The target is a DUF3850 domain-containing protein.

Target sequence: MSNTVHKKILPEYFDLVKKGIKKFELRKDEDDIQVNDFLVLDEWNGKEYTGRYVAEQVVYVLRNASQYGLMEGYCIIGFY

Starting nanobody, numbered sequentially along the chain: QVQLQESGGGLVQPGGSLRLSCAASGFTFSDTYLRWYRQAPGEEREFVAFISNGDGRTNYADSVKGRFTISRDNGKNTLYLQMNSLKPEDTAVYFCVALLSPKRESWGQGTQVTVSS

Folding the sequences together gives this model.
Amino acid sequence: MSNTVHKKILPEYFDLVKKGIKKFELRKDEDDIQVNDFLVLDEWNGKEYTGRYVAEQVVYVLRNASQYGLMEGYCIIGFY
Amino acid sequence: QVQLQESGGGLVQPGGSLRLSCAASGFTFSDTYLRWYRQAPGEEREFVAFISNGDGRTNYADSVKGRFTISRDNGKNTLYLQMNSLKPEDTAVYFCVALLSPKRESWGQGTQVTVSS
């Protein structure tokens, strides 16, 4: 029922998510992520995982919004 | 080696309470996001509760909200689930789950909870 999706995140954006400032991710819609899934953001510095991560429960997914400038095949994943 | 060991399951009457424990080792417990899942016979695994690693955030499945409380004791490397007002539909094997980085989850073997008169 509830799935876990892992994505890499660069350190600058990781810090914003960890601080609670950045409450969304713009991603290619390749995992069919749904409200109530868990999004795990594994910090990746461009060469390796740093060992830091955050886990967020998905509360909203924006899809099919190319009329508002969201590239086709992409989604915006909202979390608290 | 990562290890998660649940305990505290058992047989209880409707309206009763149980406290589940999950003893953890082999990783930095305080850095870890933790969850409880359950699985009833013939059903898929169902999310029960989540607790964050540092900021105290918790979240619950609607079916248990107000009855179950997830907590952690980082000094004892132990995750807890306090289950109150138990119902027959809470009957399941309960699993402790650790979300680990990168791309890793660890599951305990489970503890049986049976709610029956």
């Amino acid at each position: 029922m509830s799935n876990t999706v892992h994505k890499k995140i660069l350190p600058e954006y990781f810090d914003l998510v960890k601080k609670g400032i950045k409450k969304f991710e713009l991603r290619k819609d390749e995992d069919d992520i749904q409200v109530n899934d868990f999004l795990v953001l594994d910090e990746w510095n461009g060469k390796e995982y740093t060992g830091r991560y955050v886990a967020e429960q998905v509360v909203y997914v924006l899809r099919n919004a190319s009329q508002y400038g969201l590239m086709e095949g992409y989604c915006i994943i909202g979390f608290y | 080696q990562v290890q998660l060991q649940e305990s505290g399951g058992g047989l209880v009457q409707p309206g009763g309470s149980l406290r589940l424990s999950c003893a953890a080792s082999g990783f930095t417990f305080s850095d870890t996001y933790l969850r409880w899942y359950r699985q009833a016979p013939g059903e898929e695994r169902e999310f029960v509760a989540f607790i964050s690693n540092g900021d105290g955030r918790t979240n619950y499945a609607d079916s248990v909200k107000g009855r179950f409380t997830i907590s952690r004791d980082n000094g004892k490397n132990t995750l807890y689930l306090q289950m109150n007002s138990l119902k027959p539909e809470d009957t399941a094997v309960y699993f402790c789950v650790a979300l680990l980085s990168p791309k890793r989850e660890s599951w305990g073997q489970g503890t049986q909870v049976t709610v029956s008169s």

Every structure and binding outcome here is a computed prediction, not a measurement.

## Tyr33→Thr/Phe50→Leu/Asn59→Ile/Lys103→Ile

In the starting nanobody, our first parent, Tyr33 rests on target Tyr53, Val54 and Ala55, and Phe50 on target Phe38. Asn59 and Lys103 hydrogen-bond to target Gln57 and His6, respectively. What does swapping all four do?

Prediction: It impairs binding. No reliable pose emerges, and no single swap can be blamed.

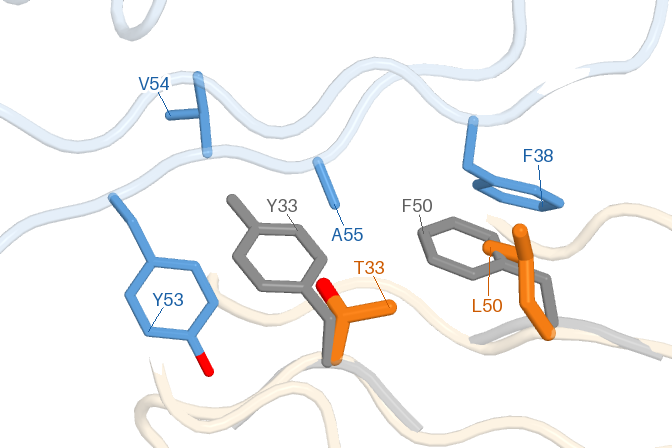
Tyr33→Thr/Phe50→Leu overlaid on the parent's pose, with old side chains gray, new ones orange, and target Phe38, Tyr53, Val54 and Ala55 blue. Throughout, dashed lines are the polar contacts of just the one model drawn; the text counts only contacts that most of the models share.

## Ser101→Ile

Binder Ser101 hydrogen-bonds to target Asp42 and touches target Tyr53. Does isoleucine impair binding?

Prediction: Yes, binding suffers. The pose is uncertain, but a branched, greasy side chain may sit poorly beside an acid.

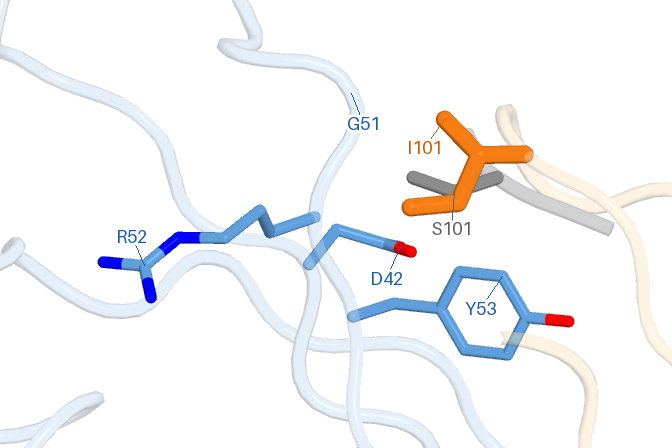
Ser101→Ile beside target Asp42, Gly51, Arg52 and Tyr53.

## Tyr33→Leu

Binder Tyr33 lies against the target's Tyr53–Ala55 strand. How does leucine fare there?

Prediction: Impaired binding. The binder finds no convincing placement, perhaps because leucine lacks a flat ring to lay against the strand.

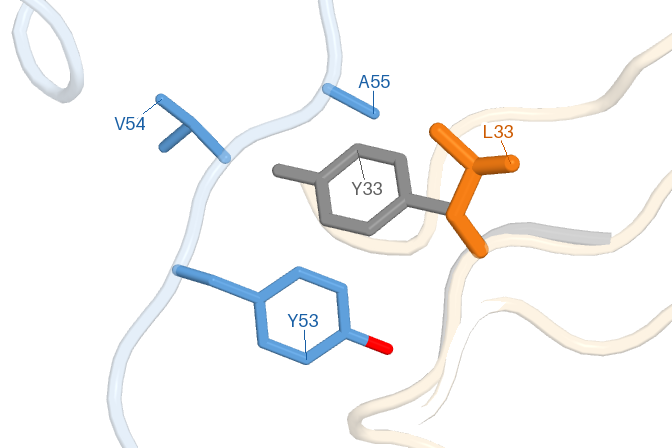
Tyr33→Leu on the parent's pose, with target Tyr53, Val54 and Ala55.

## Tyr33→Ile/Phe50→Tyr/Arg57→Leu/Leu99→Asn

Binder Tyr33 and Phe50 cover that strand and target Phe38. Arg57 pairs with target Glu56 and bonds to target Tyr80's backbone, while Leu99's backbone bonds to target Tyr53. Keep these swaps or cut them?

Prediction: Cut; binding worsens. The pose is unresolved, and losing a salt bridge is only one possible cause.

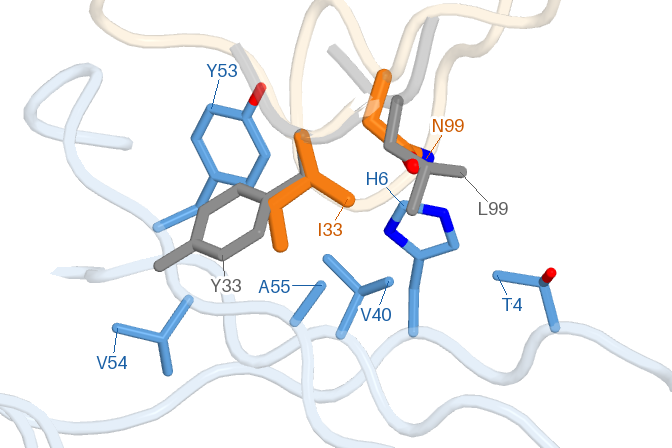
Tyr33→Ile/Leu99→Asn on the parent's pose, near target His6, Val40 and Tyr53.

## Asp31→Tyr

Binder Asp31 only grazes target Tyr53. What does a bulky tyrosine do here?

Prediction: It weakens binding. There is no dependable pose, and the faint original contact doesn't explain the loss.

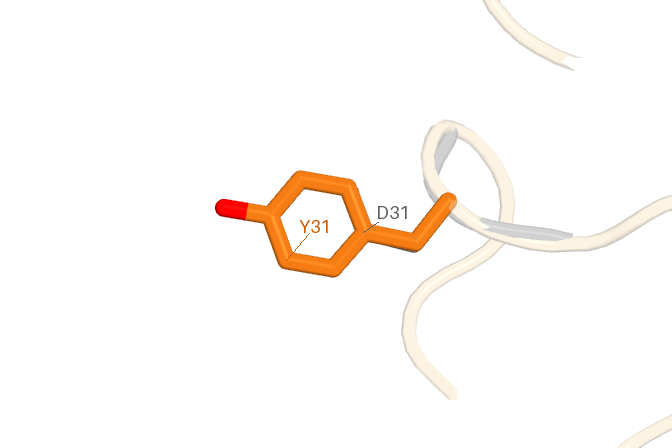
Asp31→Tyr on the parent's pose, with no target residue near enough to draw.

## Asp31→Tyr/Tyr33→His/Phe50→Ile/Pro102→Ser

Binder Asp31 and Tyr33 meet the target's Tyr53 strand, Phe50 meets its Phe38, and Pro102 its Asp42 and Tyr49. Does replacing them hurt?

Prediction: Yes, binding is impaired. The variant cannot be placed reliably. Asp31→Tyr is unfavorable alone, but the others may contribute.

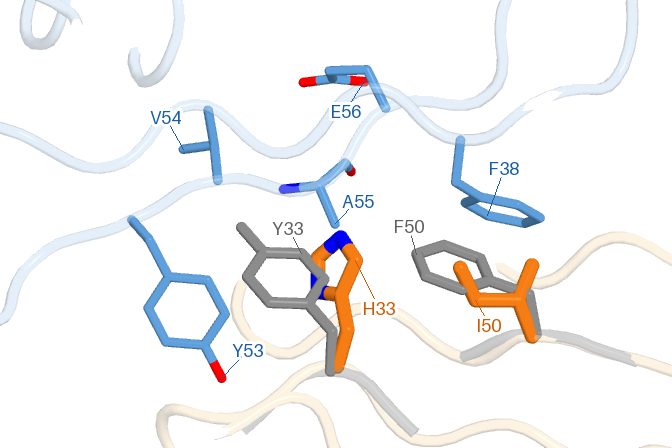
Tyr33→His/Phe50→Ile on the parent's pose, near target Phe38 and Tyr53–Glu56.

## Tyr33→Val

Binder Tyr33 spans target Tyr53, Val54 and Ala55. What is the outcome with valine?

Prediction: Weaker binding. No clear pose forms. Like leucine, valine suggests that hydrophobicity alone cannot replace the ring.

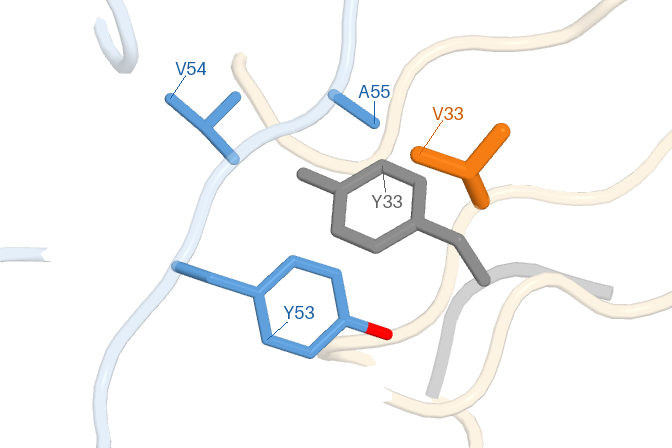
Tyr33→Val beside target Tyr53, Val54 and Ala55.

## Gly54→Arg

Binder Gly54 has no lasting contact with the target. Is arginine one to keep or cut?

Prediction: Keep; binding improves, and this becomes the parent. Arg54 forms a salt bridge with target Glu56, hydrogen-bonds to target Tyr80's backbone and leans on target Lys18. Binder Arg57 gives up its own Glu56 bridge and settles against Tyr80. The added reach apparently outweighs having both arginines near the target's positive Lys23.

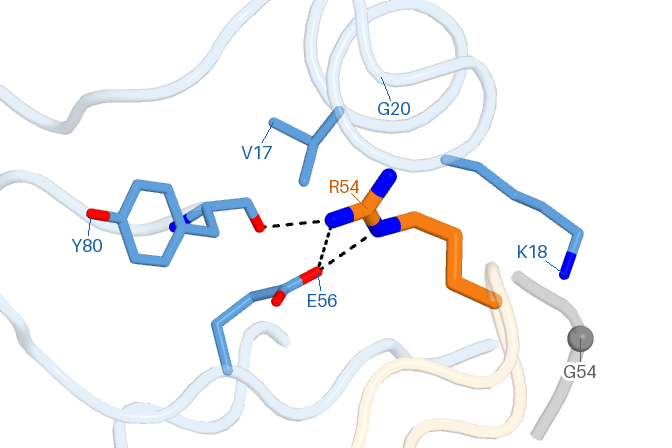
Gly54→Arg, with the old binder overlaid on the new pose, near target Lys18, Glu56 and Tyr80.

## Lys103→Phe

Binder Lys103 rests against target His6. What does phenylalanine do to binding?

Prediction: It impairs binding severely. Without a trustworthy pose, the contacts offer no explanation.

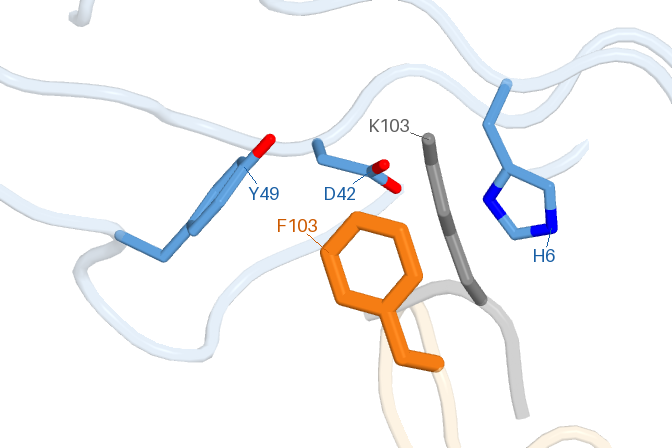
Lys103→Phe beside target His6, Asp42 and Tyr49.

## Ser52→Thr

Binder Ser52 makes no consistent target contact. Does threonine's extra methyl group hurt?

Prediction: Yes, badly. The pose is uncertain and contacts don't account for the drop, though branching might disturb the binder's CDR2 loop.

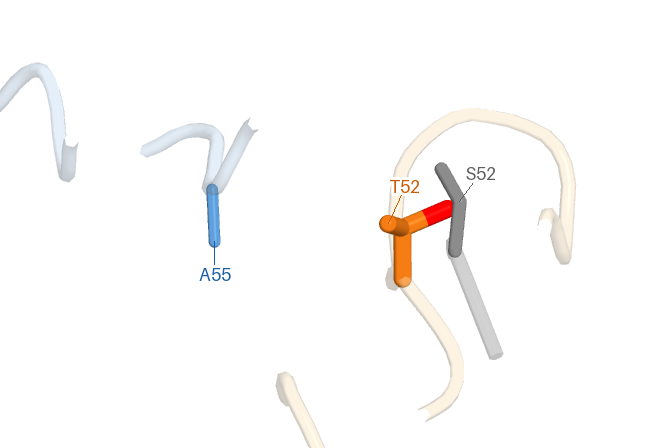
Ser52→Thr near target Ala55.

## Asp31→Asn/Tyr33→Arg/Pro102→Ser/Lys103→Arg

Binder Asp31 brushes the target strand that Tyr33 covers, while Pro102 touches target Tyr49 and Lys103 target His6. How does this combination fare?

Prediction: Much weaker binding. No firm pose emerges. Losing an aromatic ring or proline's rigidity could matter, but the effects can't be separated.

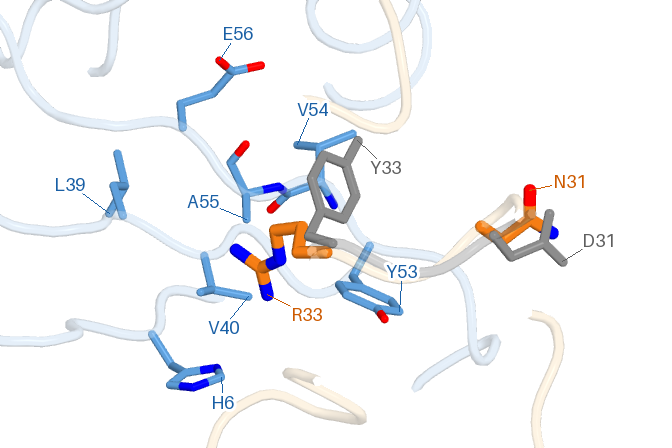
Tyr33→Arg/Asp31→Asn on the parent's pose, near target His6, Val40 and Tyr53–Glu56.

## Tyr33→Phe

This swap removes only the hydroxyl from binder Tyr33, which sits on target Tyr53, Val54 and Ala55. Keep or cut?

Prediction: Keep; binding strengthens, giving a new parent. Phe33 touches target Phe38, Tyr53 and Ala55, with a backbone hydrogen bond to Tyr53. Binder Asn53 also engages target Tyr53, while Ser101 loses its bond to target Asp42. The less polar ring probably nestles better into this hydrophobic patch.

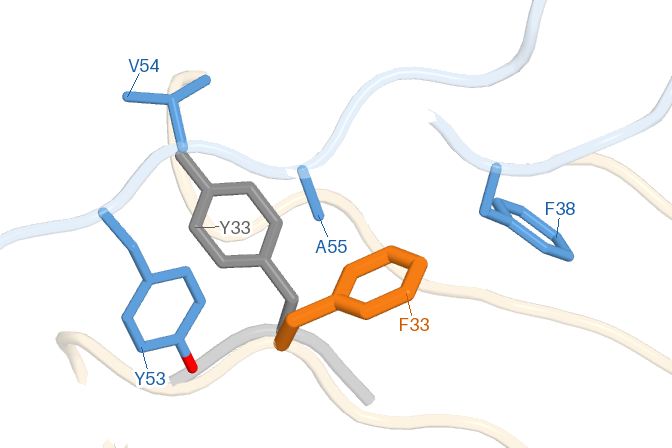
Tyr33→Phe beside target Phe38, Tyr53, Val54 and Ala55.

## Asp31→Ala/Arg35→Ser/Asn53→Asp/Pro102→Asn

Binder Asp31 skims target Tyr53, and Arg35 contacts target Thr4 and Phe38. Asn53 bonds to the target backbone at Tyr53 and Ala55, and Pro102 meets target Asp42 and Tyr49. What does changing them do?

Prediction: It sharply impairs binding. The pose is unreliable. Among several possible causes, aspartate cannot donate hydrogen bonds as asparagine's amide does.

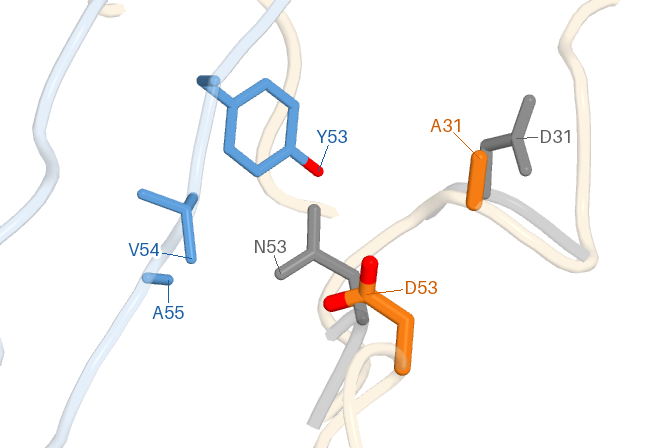
Asn53→Asp/Asp31→Ala beside target Tyr53, Val54 and Ala55.

## Asn53→Val

Binder Asn53 touches target Tyr53 and hydrogen-bonds to the backbone there and at Ala55. Does valine impair binding?

Prediction: Yes, binding drops. Val53 holds no stable target contact. New contacts elsewhere, with target Ser2, Gly20 and Gln57, apparently can't make up for the lost hydrogen bonds.

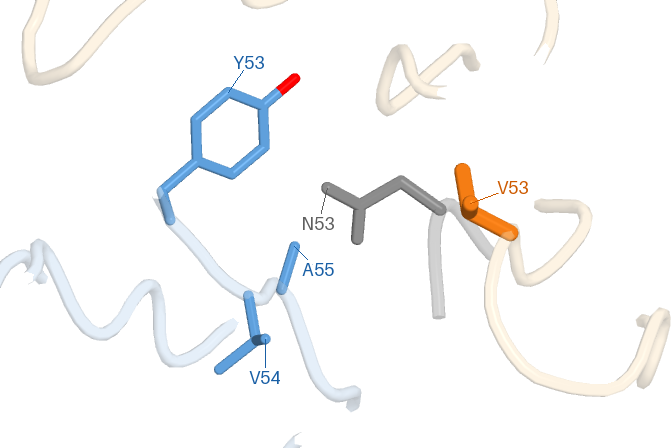
Asn53→Val beside target Tyr53, Val54 and Ala55.

## Thr32→Val/Ser101→Arg/Lys103→Phe/Arg104→Lys

Binder Thr32 grazes target Tyr53 and Lys103 touches target His6, while Ser101 and Arg104 have no steady partners. How does this set fare?

Prediction: Improved binding, making this the parent. Phe103 contacts target His6 and Tyr49, as binder Pro102 trades Tyr49 for target Gly51 and Tyr53. Val32 and Arg101 only brush the target, and Lys104 makes no lasting contact.

Added aromatic packing may help, but Lys103→Phe alone does much harm in an earlier parent. Its effect seems to depend on its companions or on Phe33, so credit belongs to the set.

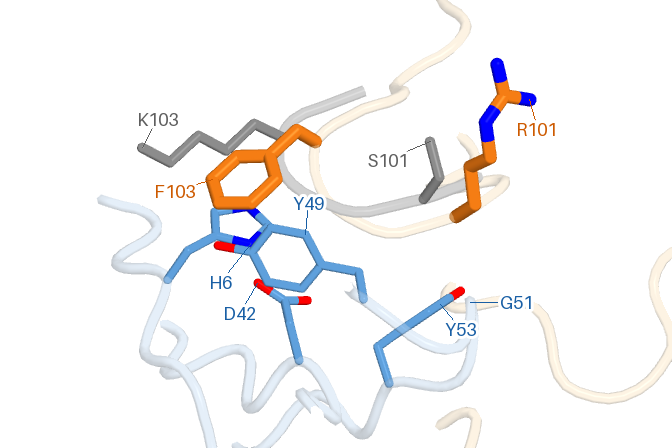
Lys103→Phe/Ser101→Arg beside target His6, Asp42, Tyr49, Gly51 and Tyr53.

## Phe50→Ser

Binder Phe50 lies against target Phe38 and Gln57. Is serine one to keep or cut?

Prediction: Cut; binding worsens. Ser50 still touches Phe38 but loses Gln57, which binder Asn59 now presses against. Serine probably fills too little of the ring's space.

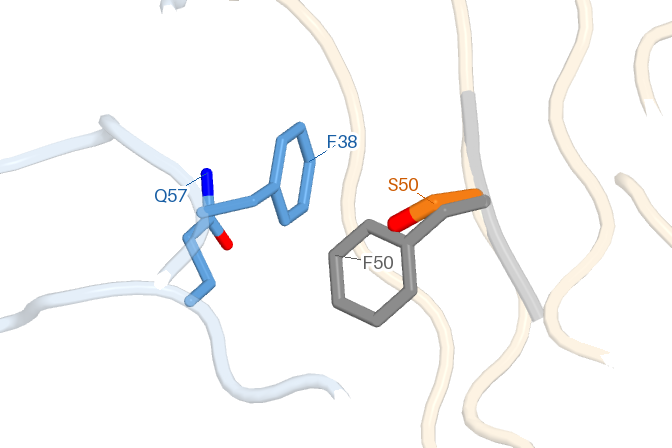
Phe50→Ser beside target Phe38 and Gln57.

## What this target wants

The best design carries Thr32→Val/Tyr33→Phe/Gly54→Arg/Ser101→Arg/Lys103→Phe/Arg104→Lys. It is predicted to bind far better than the start, with moderate confidence in its modelled interface.

Final sequence: QVQLQESGGGLVQPGGSLRLSCAASGFTFSDVFLRWYRQAPGEEREFVAFISNRDGRTNYADSVKGRFTISRDNGKNTLYLQMNSLKPEDTAVYFCVALLRPFKESWGQGTQVTVSS

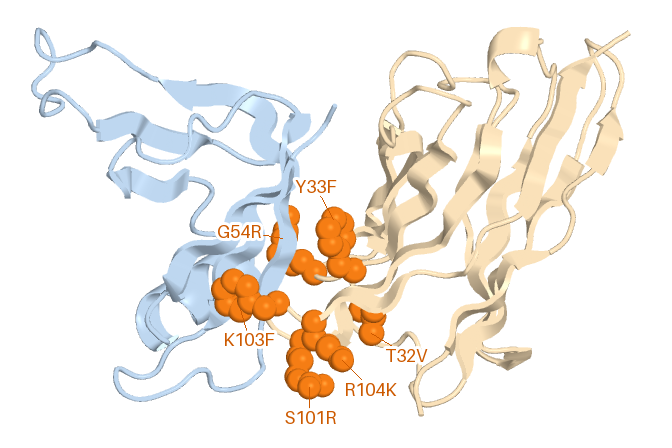
The final complex, with the target pale blue, the binder pale orange and side chains changed from the start as orange spheres.

The predictions favor aromatic rings over the target's strands: binder Phe33 on target Phe38, Tyr53 and Ala55, with binder Phe47 and Phe50 also meeting Phe38. Hydrogen bonds along the target's Tyr53 strand accompany them, from binder Asn53's amide and Leu99's backbone.

Near target Glu56, they favor a long, positive side chain at binder position 54, and both Arg54 and Arg57 bridge to that acid in the final model. In CDR3, Pro102 sits on target Asp42, Gly51 and Tyr53, and Phe103 on target His6 and Tyr49, though that phenylalanine is favored only in combination.

The predictions argue against aliphatic replacements at binder position 33, a small side chain at 50 and losing the amide at 53. Tyr31, Thr52 and Ile101 are each disfavored too, so even binder positions with little target contact can be costly to change.